A leucine in a loop of the alpha-D-phosphohexomutase C-terminal domain-containing protein marks the site considered here, with a lysine two positions before it and the end of the C-terminal helix close by. The binder directed at this site is a nanobody. All structures and changes in binding described below are computational predictions, and none is an experimental observation.

Target sequence: MGWSVQKWNELYKDLPSRQVKVEVPDRTAVVTTSEETEALKPLGIQDAISAEIKKYQRGRAFIRPSGTEDVVRVYAEASTQEDADSLGDSVAQLVKSFLGSC

Starting nanobody: QVQLVESGGGLVQAGGSLRLSCAASESLSRIDEMGWFRQAPGPEREFVATINLKSGYTYYRNSVKGRFTISRDNAKNTVYLQMNNMKPEDTAVYYCAADKTDEDDPYDVDIYWGQGTQVTVSS

Folding the sequences together gives this model.
Amino acid sequence: MGWSVQKWNELYKDLPSRQVKVEVPDRTAVVTTSEETEALKPLGIQDAISAEIKKYQRGRAFIRPSGTEDVVRVYAEASTQEDADSLGDSVAQLVKSFLGSC
Amino acid sequence: QVQLVESGGGLVQAGGSLRLSCAASESLSRIDEMGWFRQAPGPEREFVATINLKSGYTYYRNSVKGRFTISRDNAKNTVYLQMNNMKPEDTAVYYCAADKTDEDDPYDVDIYWGQGTQVTVSS
């Protein structure tokens, strides 16, 4: 019994994920490492993000400033879509709280 | 190299107040941000409050918002954390932190830490 290429691709898909765009007054207030896996500024935001990540199975989350707009992009993933959505929304709230929102 | 010296920690009863100070070894005008973190037995270090020394913008952890206030005195190169209505869960070692960015490279961020000051809230 063979599986189609499409079916095999579905078996190997990445974890459920969530992307959120957060409008902010000044995106340059966010500075990340060169790998964009950790935020160095604003001071304290990465600790807050890490605390949210730990609430979820296989949770990961990143933030990065847009190159062109006053927007910070949030990426989150977790074991289920529900958890990825919750993590992404929580990190988006952290961004709004640290930087303010428009 | 920025040196940070915390002071003002101690024992306080629940509902009481303390004021922490963090004296920097150089002018606050040469520092981008300063803030307070805390580490209690068991839990990991957590963010408490920050101030952007260029813009004056402040941010607080939700659990301390309305109770704690971060402020600065440029003449003394010092940042303060006024802690009011303190609770047993505020018990921790409090650390001051500061960051500076190289003017020529915004990705070159140095972070400096103080040695910590113990705060204990008794019931």
């Amino acid at each position: 019994m063979g599986w189609s290429v499409q079916k095999w691709n579905e078996l190997y898909k990445d974890l459920p994920s969530r992307q959120v765009k957060v409008e902010v007054p000044d995106r340059t207030a966010v500075v990340t490492t060169s790998e964009e896996t950790e935020a160095l500024k604003p001071l304290g935001i990465q600790d807050a993000i890490s605390a949210e990540i730990k609430k979820y199975q296989r949770g990961r989350a990143f933030i990065r400033p847009s190159g062109t707009e006053d927007v910070v992009r949030v990426y989150a993933e977790a074991s289920t879509q529900e958890d990825a959505d919750s993590l992404g929304d929580s990190v988006a709230q952290l961004v709004k709280s640290f930087l303010g929102s428009c | 190299q920025v040196q940070l010296v915390e002071s003002g920690g101690g024992l306080v009863q629940a509902g009481g107040s303390l004021r922490l100070s963090c004296a920097a070894s150089e002018s606050l005008s040469r520092i981008d941000e300063m803030g307070w973190f805390r580490q209690a037995p068991g839990p990991e270090r957590e963010f408490v409050a920050t101030i952007n020394l260029k813009s004056g913008y402040t941010y607080y952890r939700n659990s301390v918002k309305g109770r704690f206030t971060i402020s600065r005195d440029n003449a003394k190169n010092t940042v303060y954390l006024q802690m009011n209505n303190m609770k047993p869960e505020d018990t921790a070692v409090y650390y001051c932190a500061a960051d500076k960015t190289d003017e020529d490279d915004p990705y070159d961020v140095d972070i400096y830490w103080g040695q910590g000051t113990q705060v204990t809230v008794s019931s």

Residues are numbered sequentially along each chain, without an antibody scheme. In the starting complex, the target's loop leucine, L43, lies against binder residues E33, F37 and T50, while its lysine, K41, meets binder D32 and T101. Binder F47 and Y59 both reach target F98 in the helix. Each candidate makes one substitution in the incumbent, the best design up to that point.

## Candidate 1: D99→Y

Binder D99 in CDR3, which only grazes target K41 and L43, becomes tyrosine. The substitution compromises predicted affinity for the target. The variant cannot be placed with confidence, perhaps because a large, rigid ring fits poorly beside the target loop. The starting design remains the incumbent.

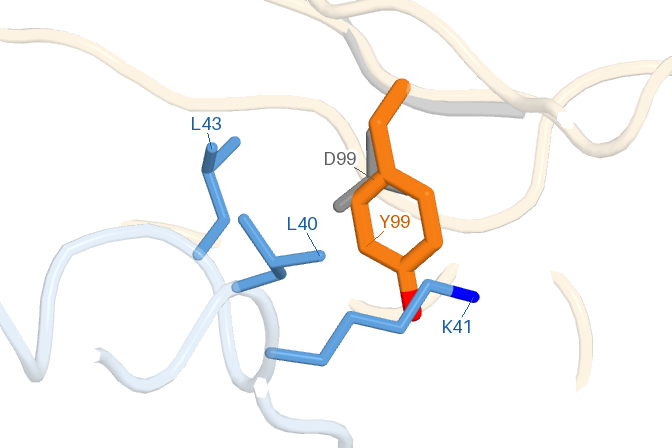
D99→Y laid onto the earlier design's pose, with the old side chain in gray, the new one in orange, and target L40, K41 and L43 in blue. These views use one predicted model apiece and draw its polar contacts as dashes; the discussion ignores those that don't recur across predictions.

## Candidate 2: D32→S

In the binder's CDR1, D32 rests against target K41 and forms a salt bridge with it. Following D32→S, the modelled complex shows impaired binding. No reliable binding mode emerges, plausibly because the shorter, neutral serine offers the lysine no opposing charge. Aspartate stays.

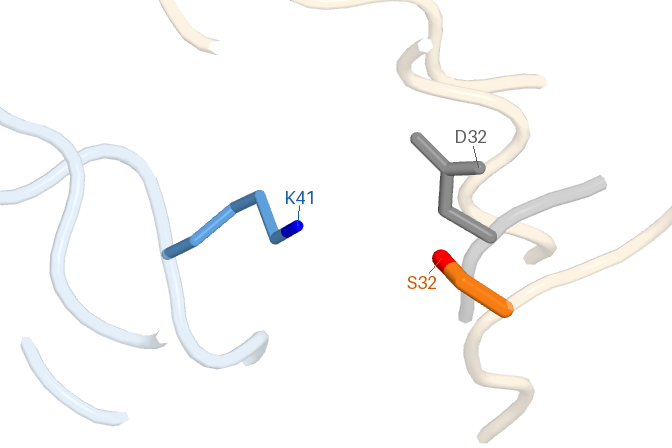
D32→S with target K41.

## Candidate 3: Y57→H

Y57 in the binder's CDR2 lightly brushes target F98, L99 and G100 at the end of the helix. With Y57→H, predicted binding is up relative to the incumbent. The histidine hydrogen-bonds to the backbone of target S97 and F98 and leans on L99. Backbone carbonyls at the C-terminal end of a helix often lack partners, and the smaller ring may reach them more easily. This candidate becomes the incumbent.

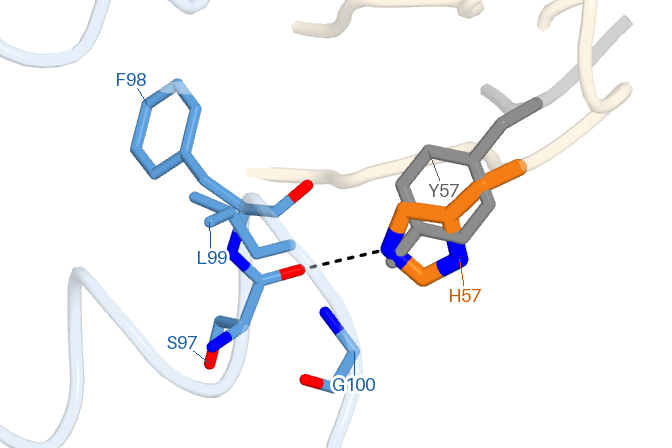
Y57→H with target S97, F98, L99 and G100.

## Candidate 4: Y107→F

Binder Y107 in CDR3 makes marginal contact with target T32. Y107→F, which removes the hydroxyl, has essentially no effect on computed binding. The phenylalanine just reaches target V31, so the hydroxyl appears to contribute little. The incumbent keeps its tyrosine.

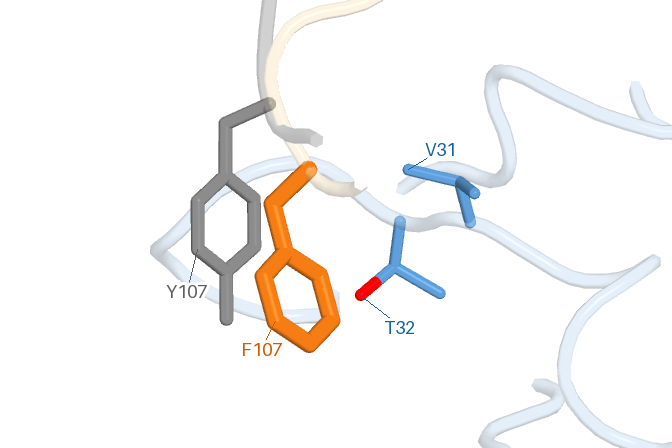
Y107→F with target V31 and T32.

## Candidate 5: V109→F

Binder V109, also in CDR3, nestles against target V31, L40 and K41. The V109→F variant is predicted to perform worse than the incumbent. Its placement on the target is uncertain. Both side chains are hydrophobic, so the likelier difficulty is that phenylalanine needs more room than this patch allows. Valine is retained.

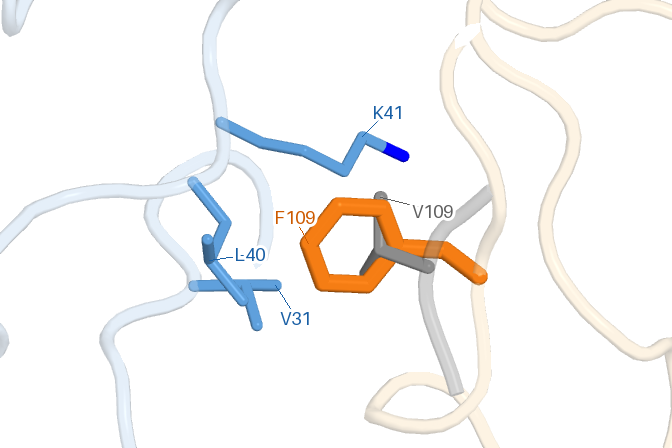
V109→F laid onto the earlier design's pose, with target V31, L40 and K41.

## Candidate 6: E33→T

E33 in the binder's CDR1 lies along target P42 and L43 and hydrogen-bonds to the L43 backbone. E33→T seems to leave predicted affinity intact. Threonine keeps the packing against L43 but loses the other interactions. Meanwhile, binder D99 gains a hydrogen bond to the L43 backbone and binder Y59 meets target L94, which may offset the loss. The substitution is not carried forward.

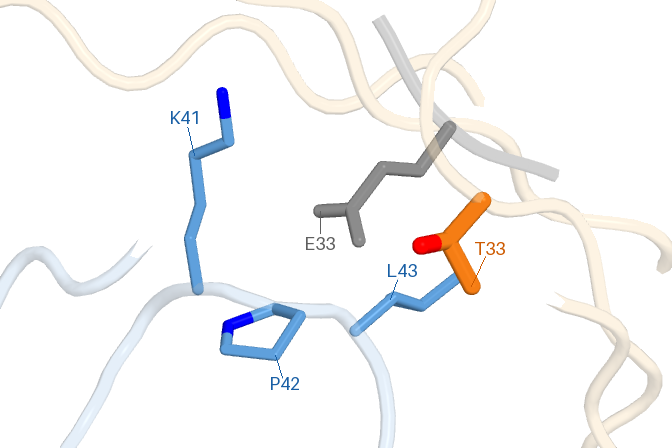
E33→T with target K41, P42 and L43.

## Candidate 7: D32→L

Leucine replaces binder D32, which in the incumbent forms a salt bridge with target K41. The substitution severely compromises predicted affinity. No dependable arrangement of the complex is found. Leucine resembles aspartate in outline but cannot pair with an ammonium group, so a nonpolar neighbour probably suits the lysine poorly. The incumbent stands.

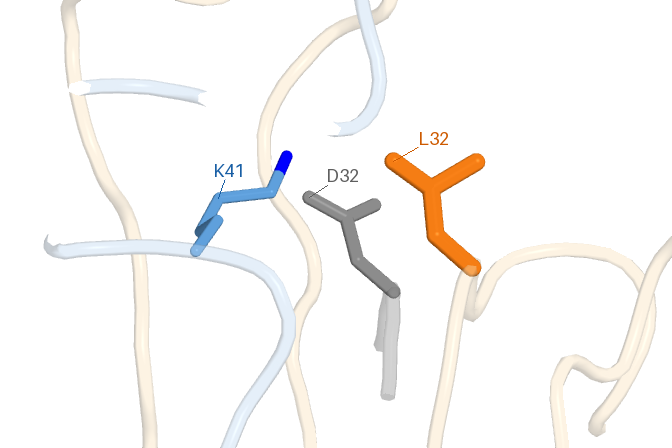
D32→L with target K41.

## Candidate 8: V109→P

Proline takes the place of binder V109 against target V31, L40 and K41. Following V109→P, the complex shows greatly impaired binding in the prediction, and its geometry is unresolved. Although close to valine in size, proline restricts the backbone and removes an amide hydrogen, either of which could distort CDR3. The candidate is set aside.

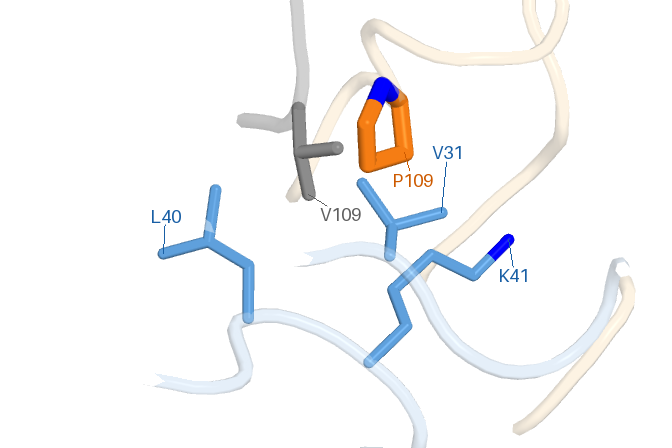
V109→P with target V31, L40 and K41.

## Candidate 9: D32→Y

Binder D32, the charge partner of target K41, is exchanged for tyrosine. Computed binding is sharply down relative to the incumbent, and the variant has no well-defined position on the target. Serine, leucine and tyrosine all remove the charge, but the two larger residues cost more, suggesting an added penalty for bulk or hydrophobicity. D32 is kept.

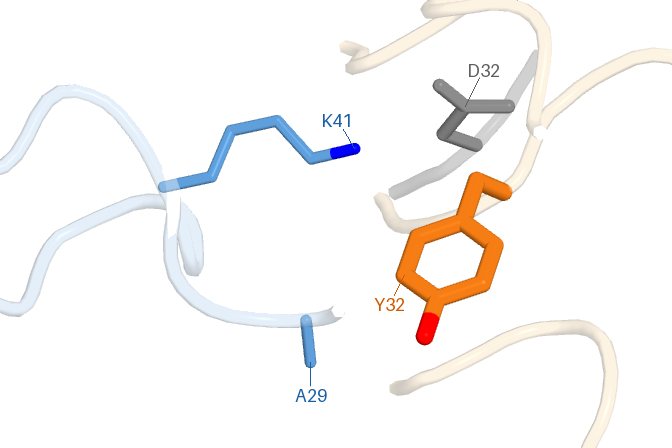
D32→Y with target A29 and K41.

## Candidate 10: T101→F

T101 in the binder's CDR3 forms a hydrogen bond with target K41. T101→F greatly weakens predicted binding. The new contacts cannot be read reliably, but phenylalanine has no hydroxyl to offer the lysine, and its ring may crowd it. Threonine remains.

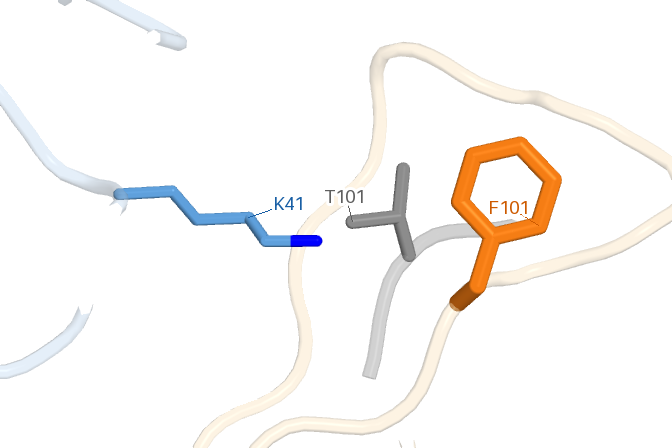
T101→F with target K41.

## Candidate 11: G35→L

Binder G35 in CDR1 lies just within reach of target L43. The G35→L variant is expected to perform far worse than the incumbent. It yields no trustworthy model of the complex. Glycine's lack of a side chain probably leaves room for the target's leucine, room that a leucine on the binder would occupy. The incumbent is unchanged.

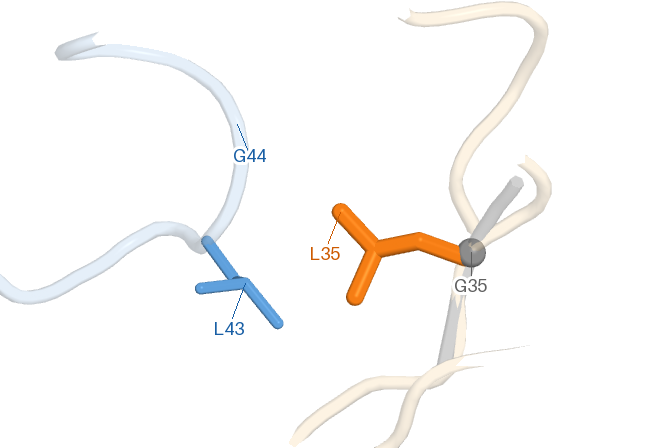
G35→L with target L43 and G44.

## Candidate 12: A97→W

At the base of CDR3, binder A97 sits against target L43. A97→W seems to diminish modelled affinity drastically, and no convincing binding mode remains. Exchanging a methyl group for a bulky indole side chain is likely to obstruct the space that receives L43. Alanine is retained.

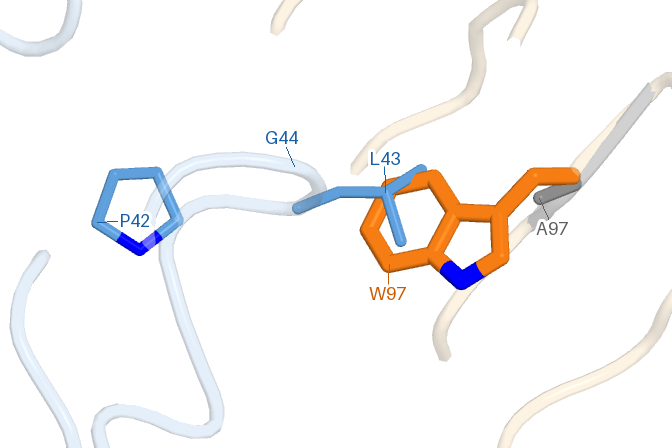
A97→W laid onto the earlier design's pose, with target P42, L43 and G44.

## Candidate 13: D99→H

Histidine replaces binder D99, which in the incumbent rests on target K41. The substitution heavily compromises predicted affinity and leaves the binder's orientation in doubt. As with tyrosine, a flat ring may be ill suited to this space, although the contacts do not explain the size of the loss. The candidate is dropped.

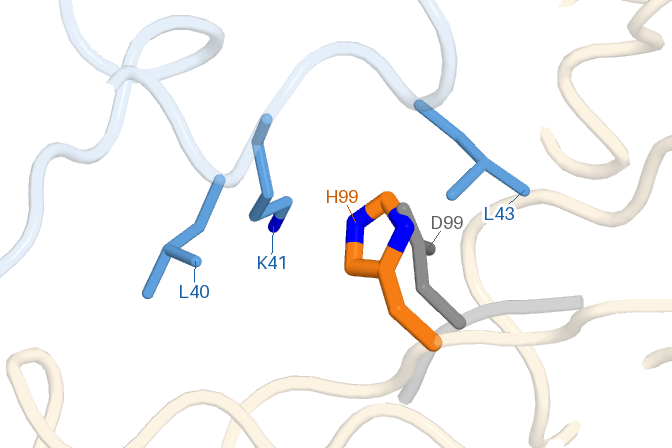
D99→H with target L40, K41 and L43.

## Candidate 14: H57→I

Binder H57 hydrogen-bonds to the backbone of target S97 and F98 and contacts target L99. Following H57→I, the modelled complex shows greatly improved binding. Isoleucine gives up those hydrogen bonds and only skims target S97, F98, L99 and G100, so the contacts do not account for the gain. One possibility is that an aliphatic side chain covers the helix end without the cost of stripping water from a polar ring. The I57 design is the new incumbent.

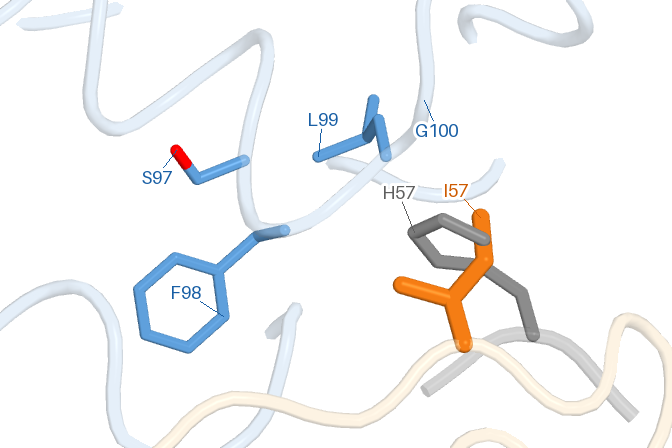
H57→I with target S97, F98, L99 and G100.

## Candidate 15: I57→T

Binder I57, in light contact with target S97 through G100, becomes threonine. Predicted binding is steeply down relative to the incumbent. Threonine retains only a faint contact with target F98, although binder F37 gains one with target G44. Since both side chains are β-branched, the advantage of isoleucine presumably lies in its greater reach and nonpolar surface. I57 stays.

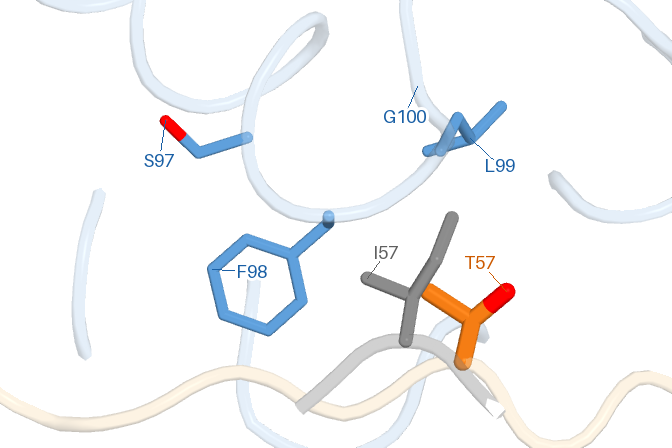
I57→T with target S97, F98, L99 and G100.

## Candidate 16: D99→L

Binder D99, lying against target K41, is changed to leucine. D99→L improves computed binding. The leucine contacts both K41 and L43 of the target. Elsewhere, binder F37 gains packing with target G44 and D47, and binder P106 with target T28, while target K41 loses its salt bridge to binder D32 and its contact with binder V109.

A branched aliphatic side chain may enclose target L43 in a way that neither ring could. The improvement also suggests that the salt bridge is dispensable in this setting, so the earlier losses at binder position 32 may involve more than that one interaction. This candidate, carrying I57 and L99, becomes the incumbent.

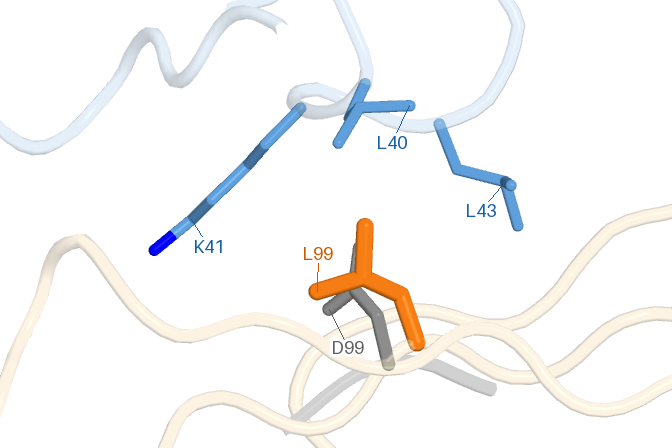
D99→L with target L40, K41 and L43.

## Candidate 17: I111→A

I111 in the binder's CDR3 spans target L40 and L43. The I111→A variant is predicted to perform worse than the incumbent. Alanine makes no lasting contact with the target, and binder Y107 and V109 lose their packing with target T28 and L40, respectively. The salt bridge between binder D32 and target K41 returns, but apparently cannot make up for the lost hydrophobic contact. Isoleucine is kept.

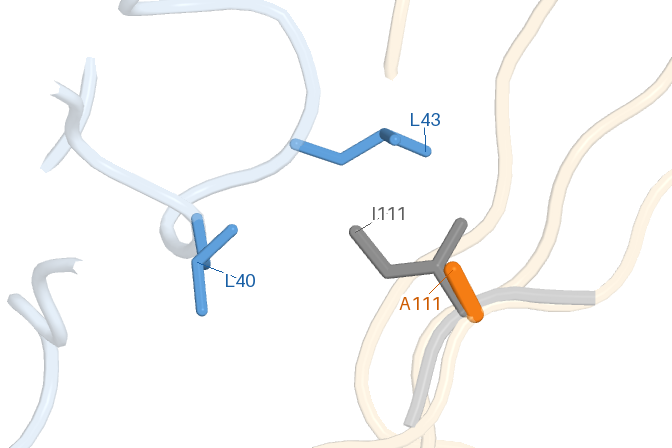
I111→A with target L40 and L43.

## The final design and the preferences of the site

The best design overall is candidate 16, which differs from the start by Y57→I/D99→L. Its predicted binding is far better than that of the starting nanobody, and its interface is modelled with confidence.

Final nanobody: QVQLVESGGGLVQAGGSLRLSCAASESLSRIDEMGWFRQAPGPEREFVATINLKSGITYYRNSVKGRFTISRDNAKNTVYLQMNNMKPEDTAVYYCAALKTDEDDPYDVDIYWGQGTQVTVSS

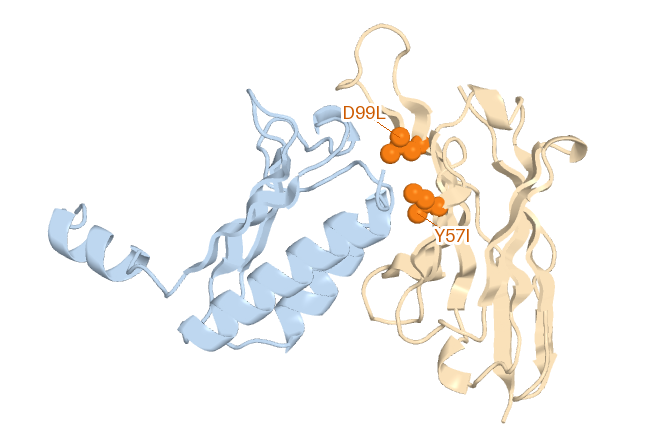
The whole final complex, with the target in pale blue, the binder in pale orange, and the side chains changed by Y57→I/D99→L as orange spheres.

The predictions favor a largely hydrophobic enclosure for target L43, formed by binder F37, A97, L99 and I111. Within it they prefer leucine at 99 to aspartate, tyrosine or histidine, and isoleucine at 111 to alanine, with positions 35 and 97 left small. Binder E33 adds a hydrogen bond to the target backbone, though threonine does about as well in the one setting tested. Beside this enclosure, target V31 and L40 are better served by a compact valine at binder position 109 than by phenylalanine or proline.

Near target K41, the predictions favor small polar binder residues: T101 as a hydrogen-bond partner, and aspartate at 32, even though the final complex lacks its salt bridge. At the target's C-terminal helix, binder F47 and Y59 provide aromatic contacts whose importance is untested, and position 57 does best with isoleucine, ahead of tyrosine, histidine and threonine. The largest predicted penalties, and so the changes most worth avoiding, come from bulky residues at binder positions 32, 35, 97 and 101, histidine at 99, proline at 109 and threonine at 57.